Biochemist: The target is a WXG100 family type VII secretion target from Bacillaceae.

Target sequence: MKINVGQAYSQANRISDYAQDLNDIKSRLQDFKGNLNSGWQAQEMVYINNAINSISREISELQTLLFSIGPDIVAAANEIRREEEAREAAERAAAERAAAEREARLKNTGLR

Starting binder: MNKEELLDKLEKRVEMEKKIADTMEILIKGLFAVKKNPGDKKLYKKYKKIAKEAMKEGPPEFKEFVKKIYLYLKKMEKEANS

Predicted complex (target, then binder):
């Protein structure tokens, strides 16, 4: 399969967004759990708190998976970006050389 | 493992966890709303409907959680009407 530079960047960005979304979701669930414990004292709240804890653990396991795989995707995206920056730098250097050659030719022709 | 198979599994897993979290947040907010307004029968109907629809999809662990919330809402509604 041929790797598309734009696709690799998109995949890396989506994984980073997903990790951030999951972290935000964990924070909101912890806030809700705290509010439940302070504002609701029925025995059934232990049951609901346990369910919240279970989902938070599933989210943490997914974040661990993202962290274990994400660096490989990010590394590939970063390598592609470095190649693009090198190409752009080479293009700028070529343009500067062409401009310097044009200036030198004008100087050497002795314009009157 | 094939890199694209891993990425597909990862994306599907994240989408599922996002749906699970979104539903949990809605239902938890619903529990707070019914606690603050126990006489508002529209709240019980609204959140029972959301839970009932959420039970139709998702993995077994998620369905069981939603079912427990649905039963808890029914209990609160019964207590509020007695």
């Amino acid at each position: 399969m041929k790797i598309n530079v734009g696709q690799a960047y998109s995949q890396a960005n989506r994984i980073s967004d997903y990790a951030q979304d999951l972290n935000d979701i964990k924070s909101r669930l912890q806030d809700f759990k705290g509010n439940l414990n302070s504002g609701w004292q029925a025995q059934e709240m232990v049951y609901i708190n346990n369910a919240i804890n279970s989902i938070s653990r599933e989210i943490s396991e997914l974040q661990t998976l993202l962290f274990s795989i994400g660096p490989d995707i990010v590394a590939a995206a970063n390598e592609i970006r470095r190649e693009e920056e090198a190409r752009e730098a080479a293009e700028r250097a070529a343009a500067e050389r062409a401009a310097a050659e044009r200036e030198a030719r004008l100087k050497n022709t002795g314009l009157r | 493992m094939n890199k694209e198979e891993l990425l597909d599994k990862l994306e599907k897993r994240v989408e599922m966890e996002k749906k699970i979290a979104d539903t949990m947040e809605i239902l938890i907010k619903g529990l707070f709303a019914v606690k603050k307004n126990p006489g508002d029968k529209k709240l019980y109907k609204k959140y029972k409907k959301i839970a009932k629809e959420a039970m139709k999809e998702g993995p077994p662990e998620f369905k069981e959680f939603v079912k427990k919330i649905y039963l808890y809402l029914k209990k609160m509604e019964k207590e509020a009407n007695s």

Structural biologist: All the structures and binding outcomes here are computed predictions, not assay measurements.

Biochemist: Binder L10 touches target L65 and L66, while E25 meets target F32 and salt-bridges R28. Can you tell me whether L10Y with E25L damages the interface?

Structural biologist: No, binding likely holds. Y10 touches target L65 and I69, and L25 finds target L29, perhaps offsetting the lost bridge. The starting binder remains the parent sequence.

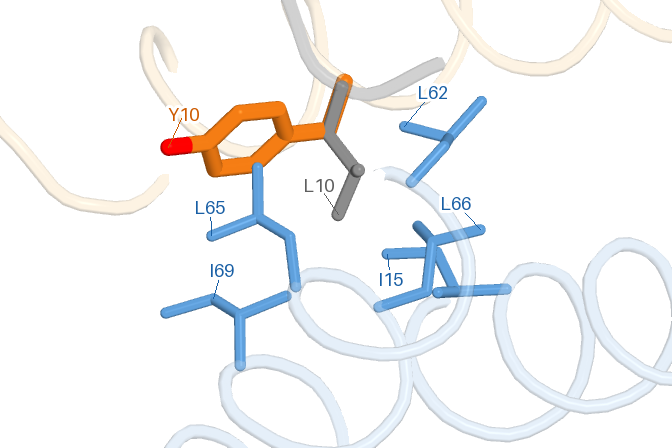
L10Y beside target L65, L66 and I69, with the old side chain gray, the new one orange and target residues blue. Dashes in these pictures mark polar contacts in a single prediction; some don't hold up in repeat predictions, and the text doesn't count them.

Biochemist: Binder loop residue P59 has no stable contact, and K75 salt-bridges target E44. Do P59H and K75E reduce affinity?

Structural biologist: No, they raise predicted affinity greatly, and this variant becomes the parent sequence. H59 rests against target I55 and E58, while E75 has no lasting partner. The new loop contact may outweigh the lost bridge, though neither mutation is isolated.

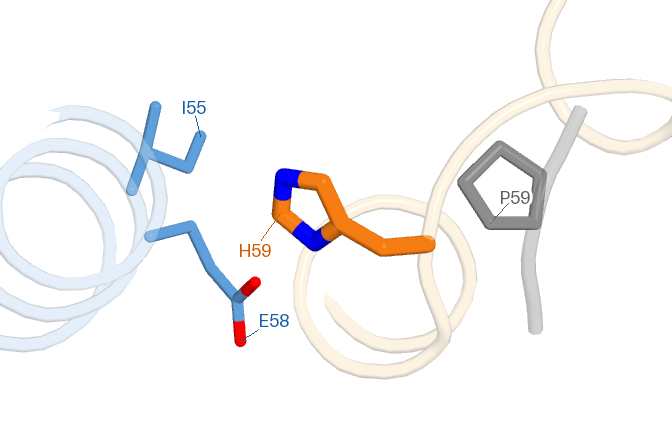
P59H near target I55 and E58, with the old binder overlaid on the new pose.

Biochemist: In binder helix 1, L6 touches target I69, and I28 touches target F32, W40 and I48. Does L6M with I28L help or hurt?

Structural biologist: It hurts predicted binding, so both are dropped. M6 keeps target I69, but L28 loses W40. Leucine's different branching may fit this aromatic patch less well, though M6 could contribute.

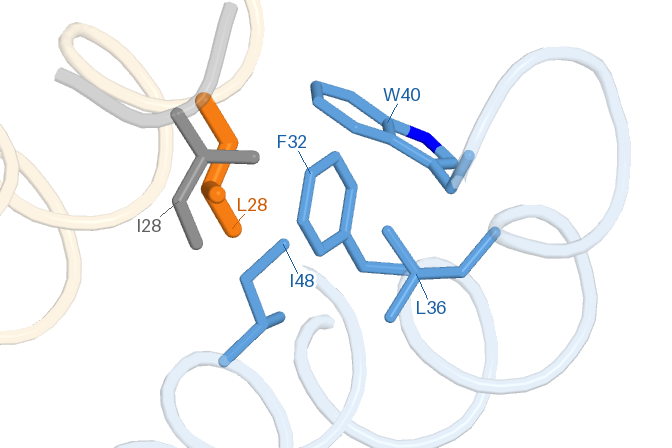
I28L among target F32, L36, W40 and I48.

Biochemist: Binder E4 hydrogen-bonds to target Q11, and R13 leans on target L62. Would E4K with R13K make the binder better?

Structural biologist: Probably not; it looks far worse. K13 still reaches target L62, but K4 has no steady partner. Losing that hydrogen bond is a plausible cause, though the mutations come together.

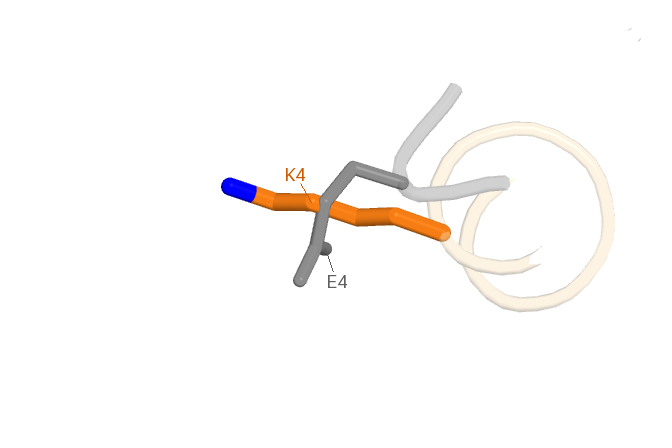
E4K, with the old binder overlaid on the new pose and no target residue close enough to draw.

Biochemist: Binder D22 salt-bridges target R28, and L31 lies against target W40. Does the D22I, L31D variant bind more tightly or more loosely than the parent sequence?

Structural biologist: Far more loosely, by prediction, and no reliable bound arrangement emerges. Removing a salt bridge while placing a charge against tryptophan probably disrupts both patches.

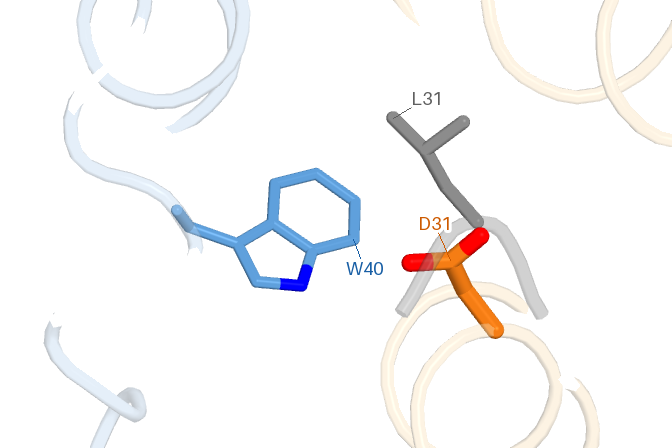
L31D beside target W40.

Biochemist: Binder E17, in helix 1, touches target I59. Does E17Y damage the interface?

Structural biologist: No, it likely benefits binding, and it joins the parent sequence. Y17 contacts target E58, I59 and L62 and hydrogen-bonds to E58. Tyrosine seems to suit this mixed surface, offering a ring to the nonpolar residues and a hydroxyl to the acid.

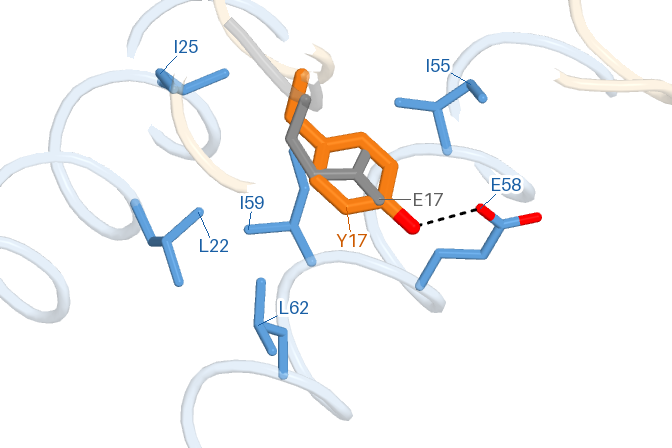
E17Y among target I55, E58, I59 and L62.

Biochemist: Binder A21 touches target L29, and M24 nestles against target A51, I52 and I55. Do A21D and M24W reduce affinity?

Structural biologist: Yes, predicted affinity falls sharply, with no trustworthy model of the complex. A buried charge, an oversized ring or both may keep the helices apart.

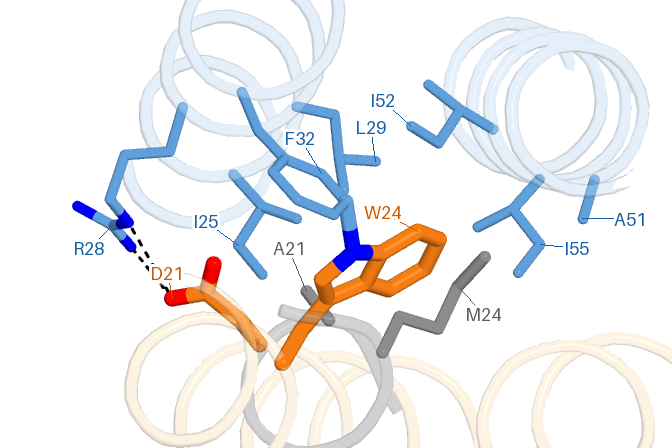
M24W and A21D near target L29, A51, I52 and I55.

Biochemist: Binder L10 now contacts target Y18 and L66. Does L10M help or hurt?

Structural biologist: Neither, in the prediction, so leucine stays. M10 lies along target L62, L65 and L66. Given the earlier tyrosine variant, this patch seems to accept various large, mostly nonpolar side chains.

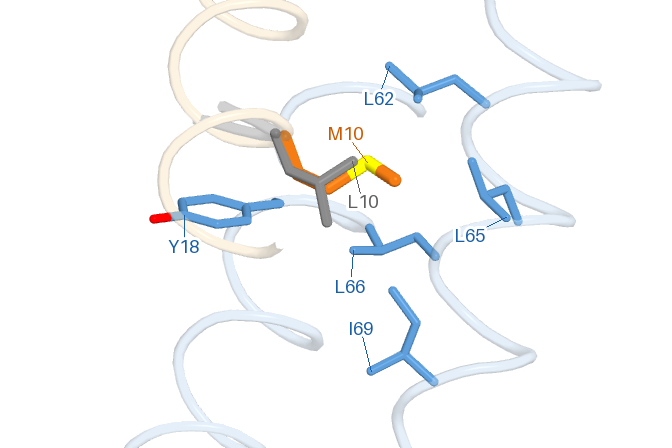
L10M beside target Y18, L62, L65 and L66.

Biochemist: In binder helix 3, K68 touches target Y47, and Y72 touches target E44. Would K68Q with Y72H improve the binder?

Structural biologist: Probably not; it looks unchanged, and neither is kept. Q68 meets target Y47 and I48, and H72 meets target W40, E44 and M45. The replacements apparently cover this surface about as well.

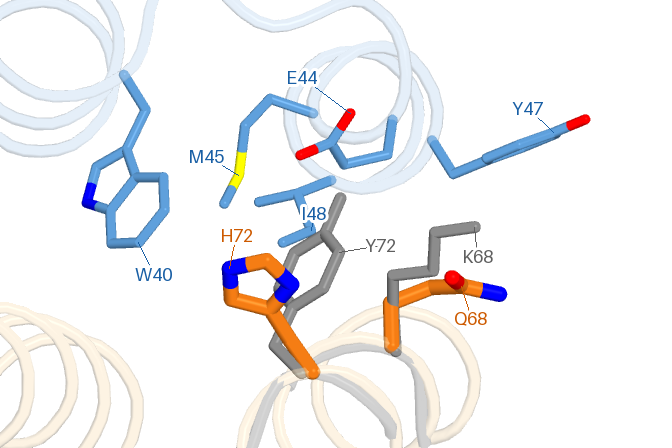
Y72H and K68Q near target W40, E44, M45, Y47 and I48, with the old binder overlaid on the new pose.

Biochemist: Binder L6 only grazes target I69, while E61 hydrogen-bonds to target S54 and sits near E58. Does the L6R, E61S variant bind more tightly or more loosely?

Structural biologist: More tightly, as modelled, and it becomes the parent sequence. R6 rests on target I69, while S61 touches target I55 and hydrogen-bonds to E58. Replacing repulsion between acids with a hydrogen bond may explain it, although R6 could share the credit.

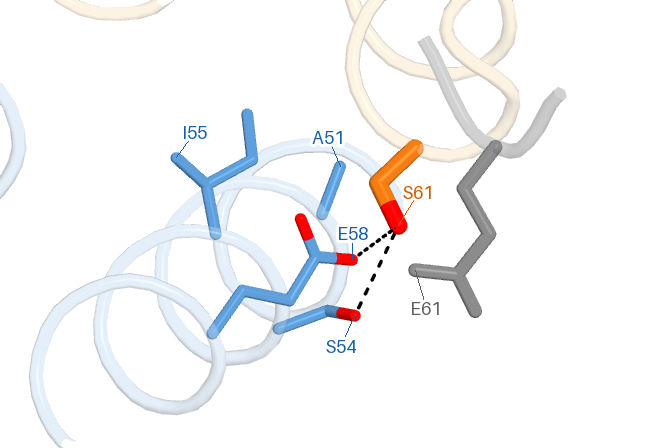
E61S near target S54, I55 and E58.

Biochemist: Binder K3 salt-bridges target D72 and touches I73, and binder I69 contacts target I48. Do K3H and I69M damage the interface?

Structural biologist: No, binding likely holds, though neither is adopted. H3 keeps target I73 without the bridge, and M69 keeps target I48. The nonpolar contacts may matter more than that charge pair.

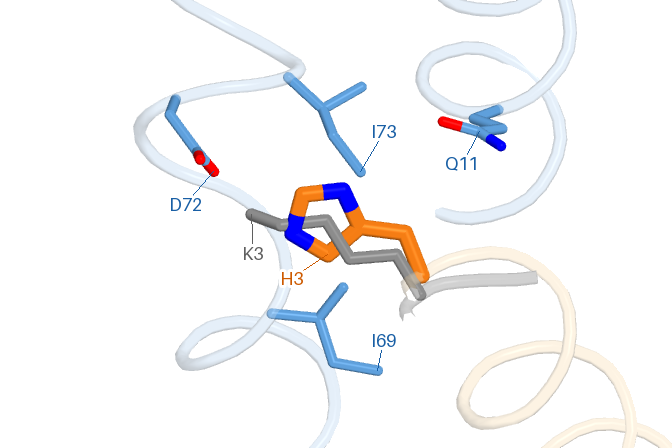
K3H beside target D72 and I73.

Biochemist: Binder R6 lies on target I69, and M76 just brushes target W40. Do R6F and M76L reduce affinity?

Structural biologist: Yes, they are expected to reduce it. F6 keeps target I69, but L76 has no steady contact, and binder K3, L7 and L10 lose target I73, I69 and L65, respectively. The rigid ring may unsettle its neighbours, but M76L could also matter.

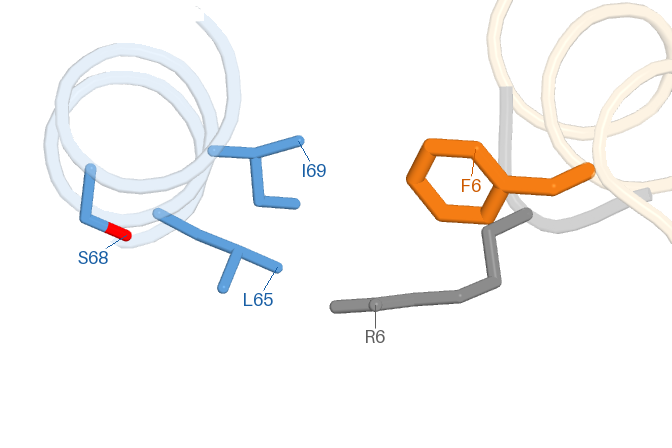
R6F near target L65, S68 and I69.

Biochemist: With R6 still against target I69, binder F62 only skims target I55. Does R6Q with F62Q help or hurt?

Structural biologist: Neither, as predicted, so the parent sequence stands. Q6 retains target I69, and Q62 remains marginal at target I55. Binder position 6 apparently does not need a positive charge.

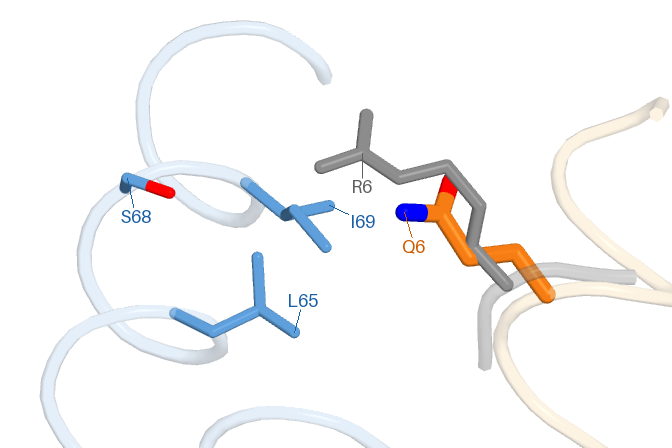
R6Q near target L65, S68 and I69.

Biochemist: Binder I69, in helix 3, sits against target I48. Would I69H make the binder better?

Structural biologist: Probably not; it looks worse. H69 leaves target I48 to touch and hydrogen-bond with Y47. That bond seems a poor substitute for the nonpolar contact that isoleucine and methionine both make.

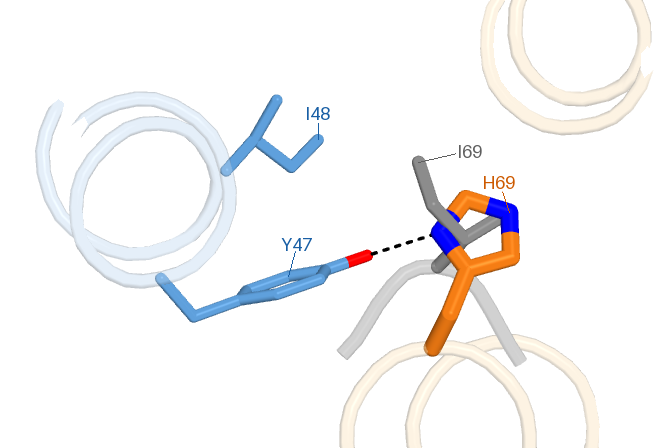
I69H beside target Y47 and I48.

Biochemist: Binder E11 salt-bridges target R14, and both touches and hydrogen-bonds to Y18. Does the E11W variant bind more tightly or more loosely?

Structural biologist: Neither; it is predicted to bind about as well, and E11 stays. W11 lies against target Y18, where aromatic contact may compensate for the lost polar bonds.

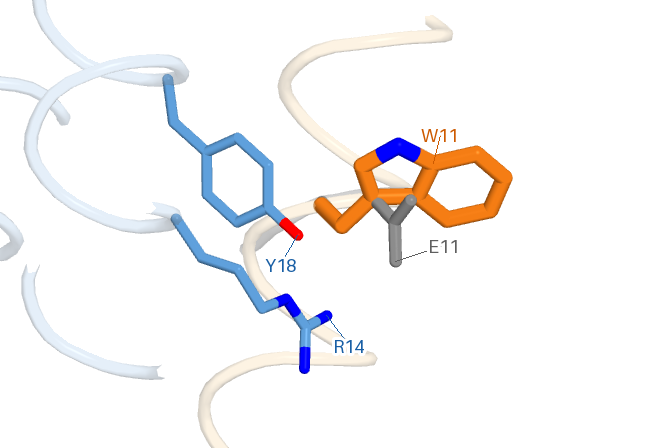
E11W beside target R14 and Y18.

Biochemist: Binder E4 now bonds with target Q11 and R14, while M24 contacts target L29, F32, I52 and I55. Do E4K and M24Y damage the interface?

Structural biologist: Yes, binding likely suffers badly. K4 loses the hydrogen bond and salt bridge, and Y24 loses target I55. Lysine may be repelled by target R14, and tyrosine may fit less well than flexible methionine. Their effects cannot be separated here.

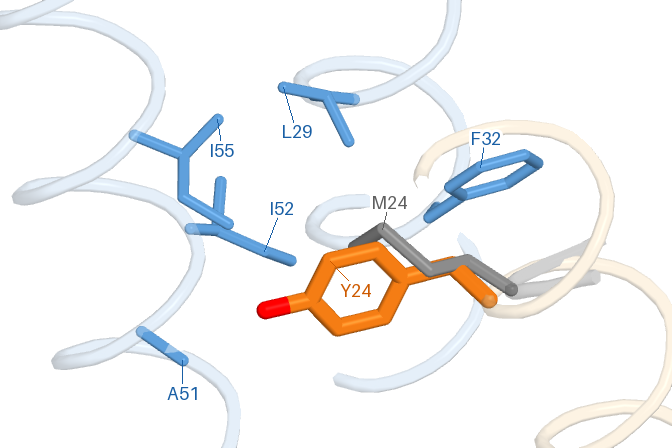
M24Y among target L29, F32, I52 and I55.

Biochemist: Binder V14 touches target L22, and F62 scarcely reaches target I55. Do V14W and F62W reduce affinity?

Structural biologist: Yes, predicted affinity drops steeply. W62 stays marginal, while W14 contacts target Y18, D21 and L22 and hydrogen-bonds to D21. However, binder K18 loses its bridge to target D21, and M24 loses target I55, suggesting that added bulk displaces useful contacts. Either mutation could be responsible.

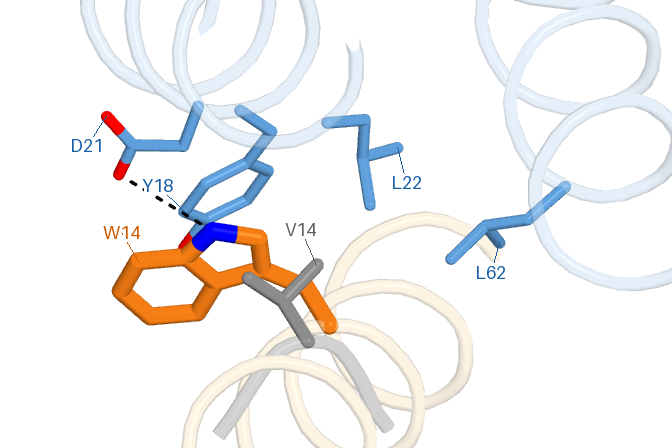
V14W near target Y18, D21 and L22.

Biochemist: Which variant ranks best overall?

Structural biologist: The one carrying L6R, E17Y, P59H, E61S and K75E. It is predicted to bind far better than the start, with a confidently modelled interface.

Its sequence: MNKEERLDKLEKRVEMYKKIADTMEILIKGLFAVKKNPGDKKLYKKYKKIAKEAMKEGHPSFKEFVKKIYLYLKEMEKEANS

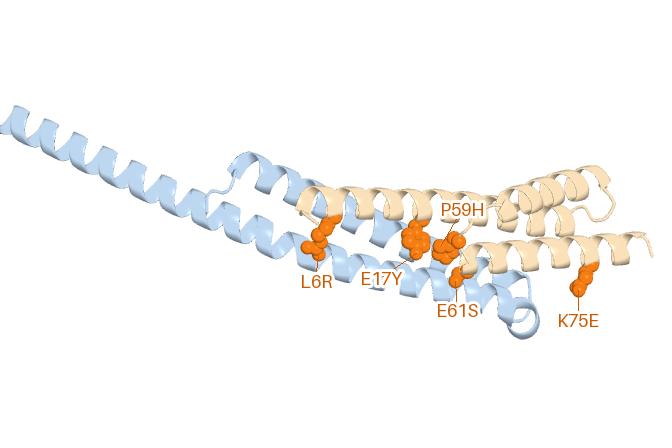
The whole final complex, with the target pale blue, the binder pale orange and side chains that differ from the start as orange spheres.

Biochemist: What does this target want from a binder?

Structural biologist: The predictions favor a nonpolar stripe along binder helix 1: L7, L10, V14, M24, I28, L31 and F32. From helix 3, binder F65 and I69 cover target I48, and Y72 reaches target W40. Around target E58, they favor hydrogen-bond donors, namely binder Y17, H59 and S61. Complementary charges line the edge, with binder E4 facing target R14, K18 facing target D21, and D22 facing target R28. Binder positions 3, 10, 11, 68 and 72 appear more forgiving.

In the binder, the predictions argue against histidine at 69, where a nonpolar chain fits better. Less certainly, because those mutations come in pairs, they disfavor lysine at 4, acids at 21 or 31, and large rings at 14 or 24.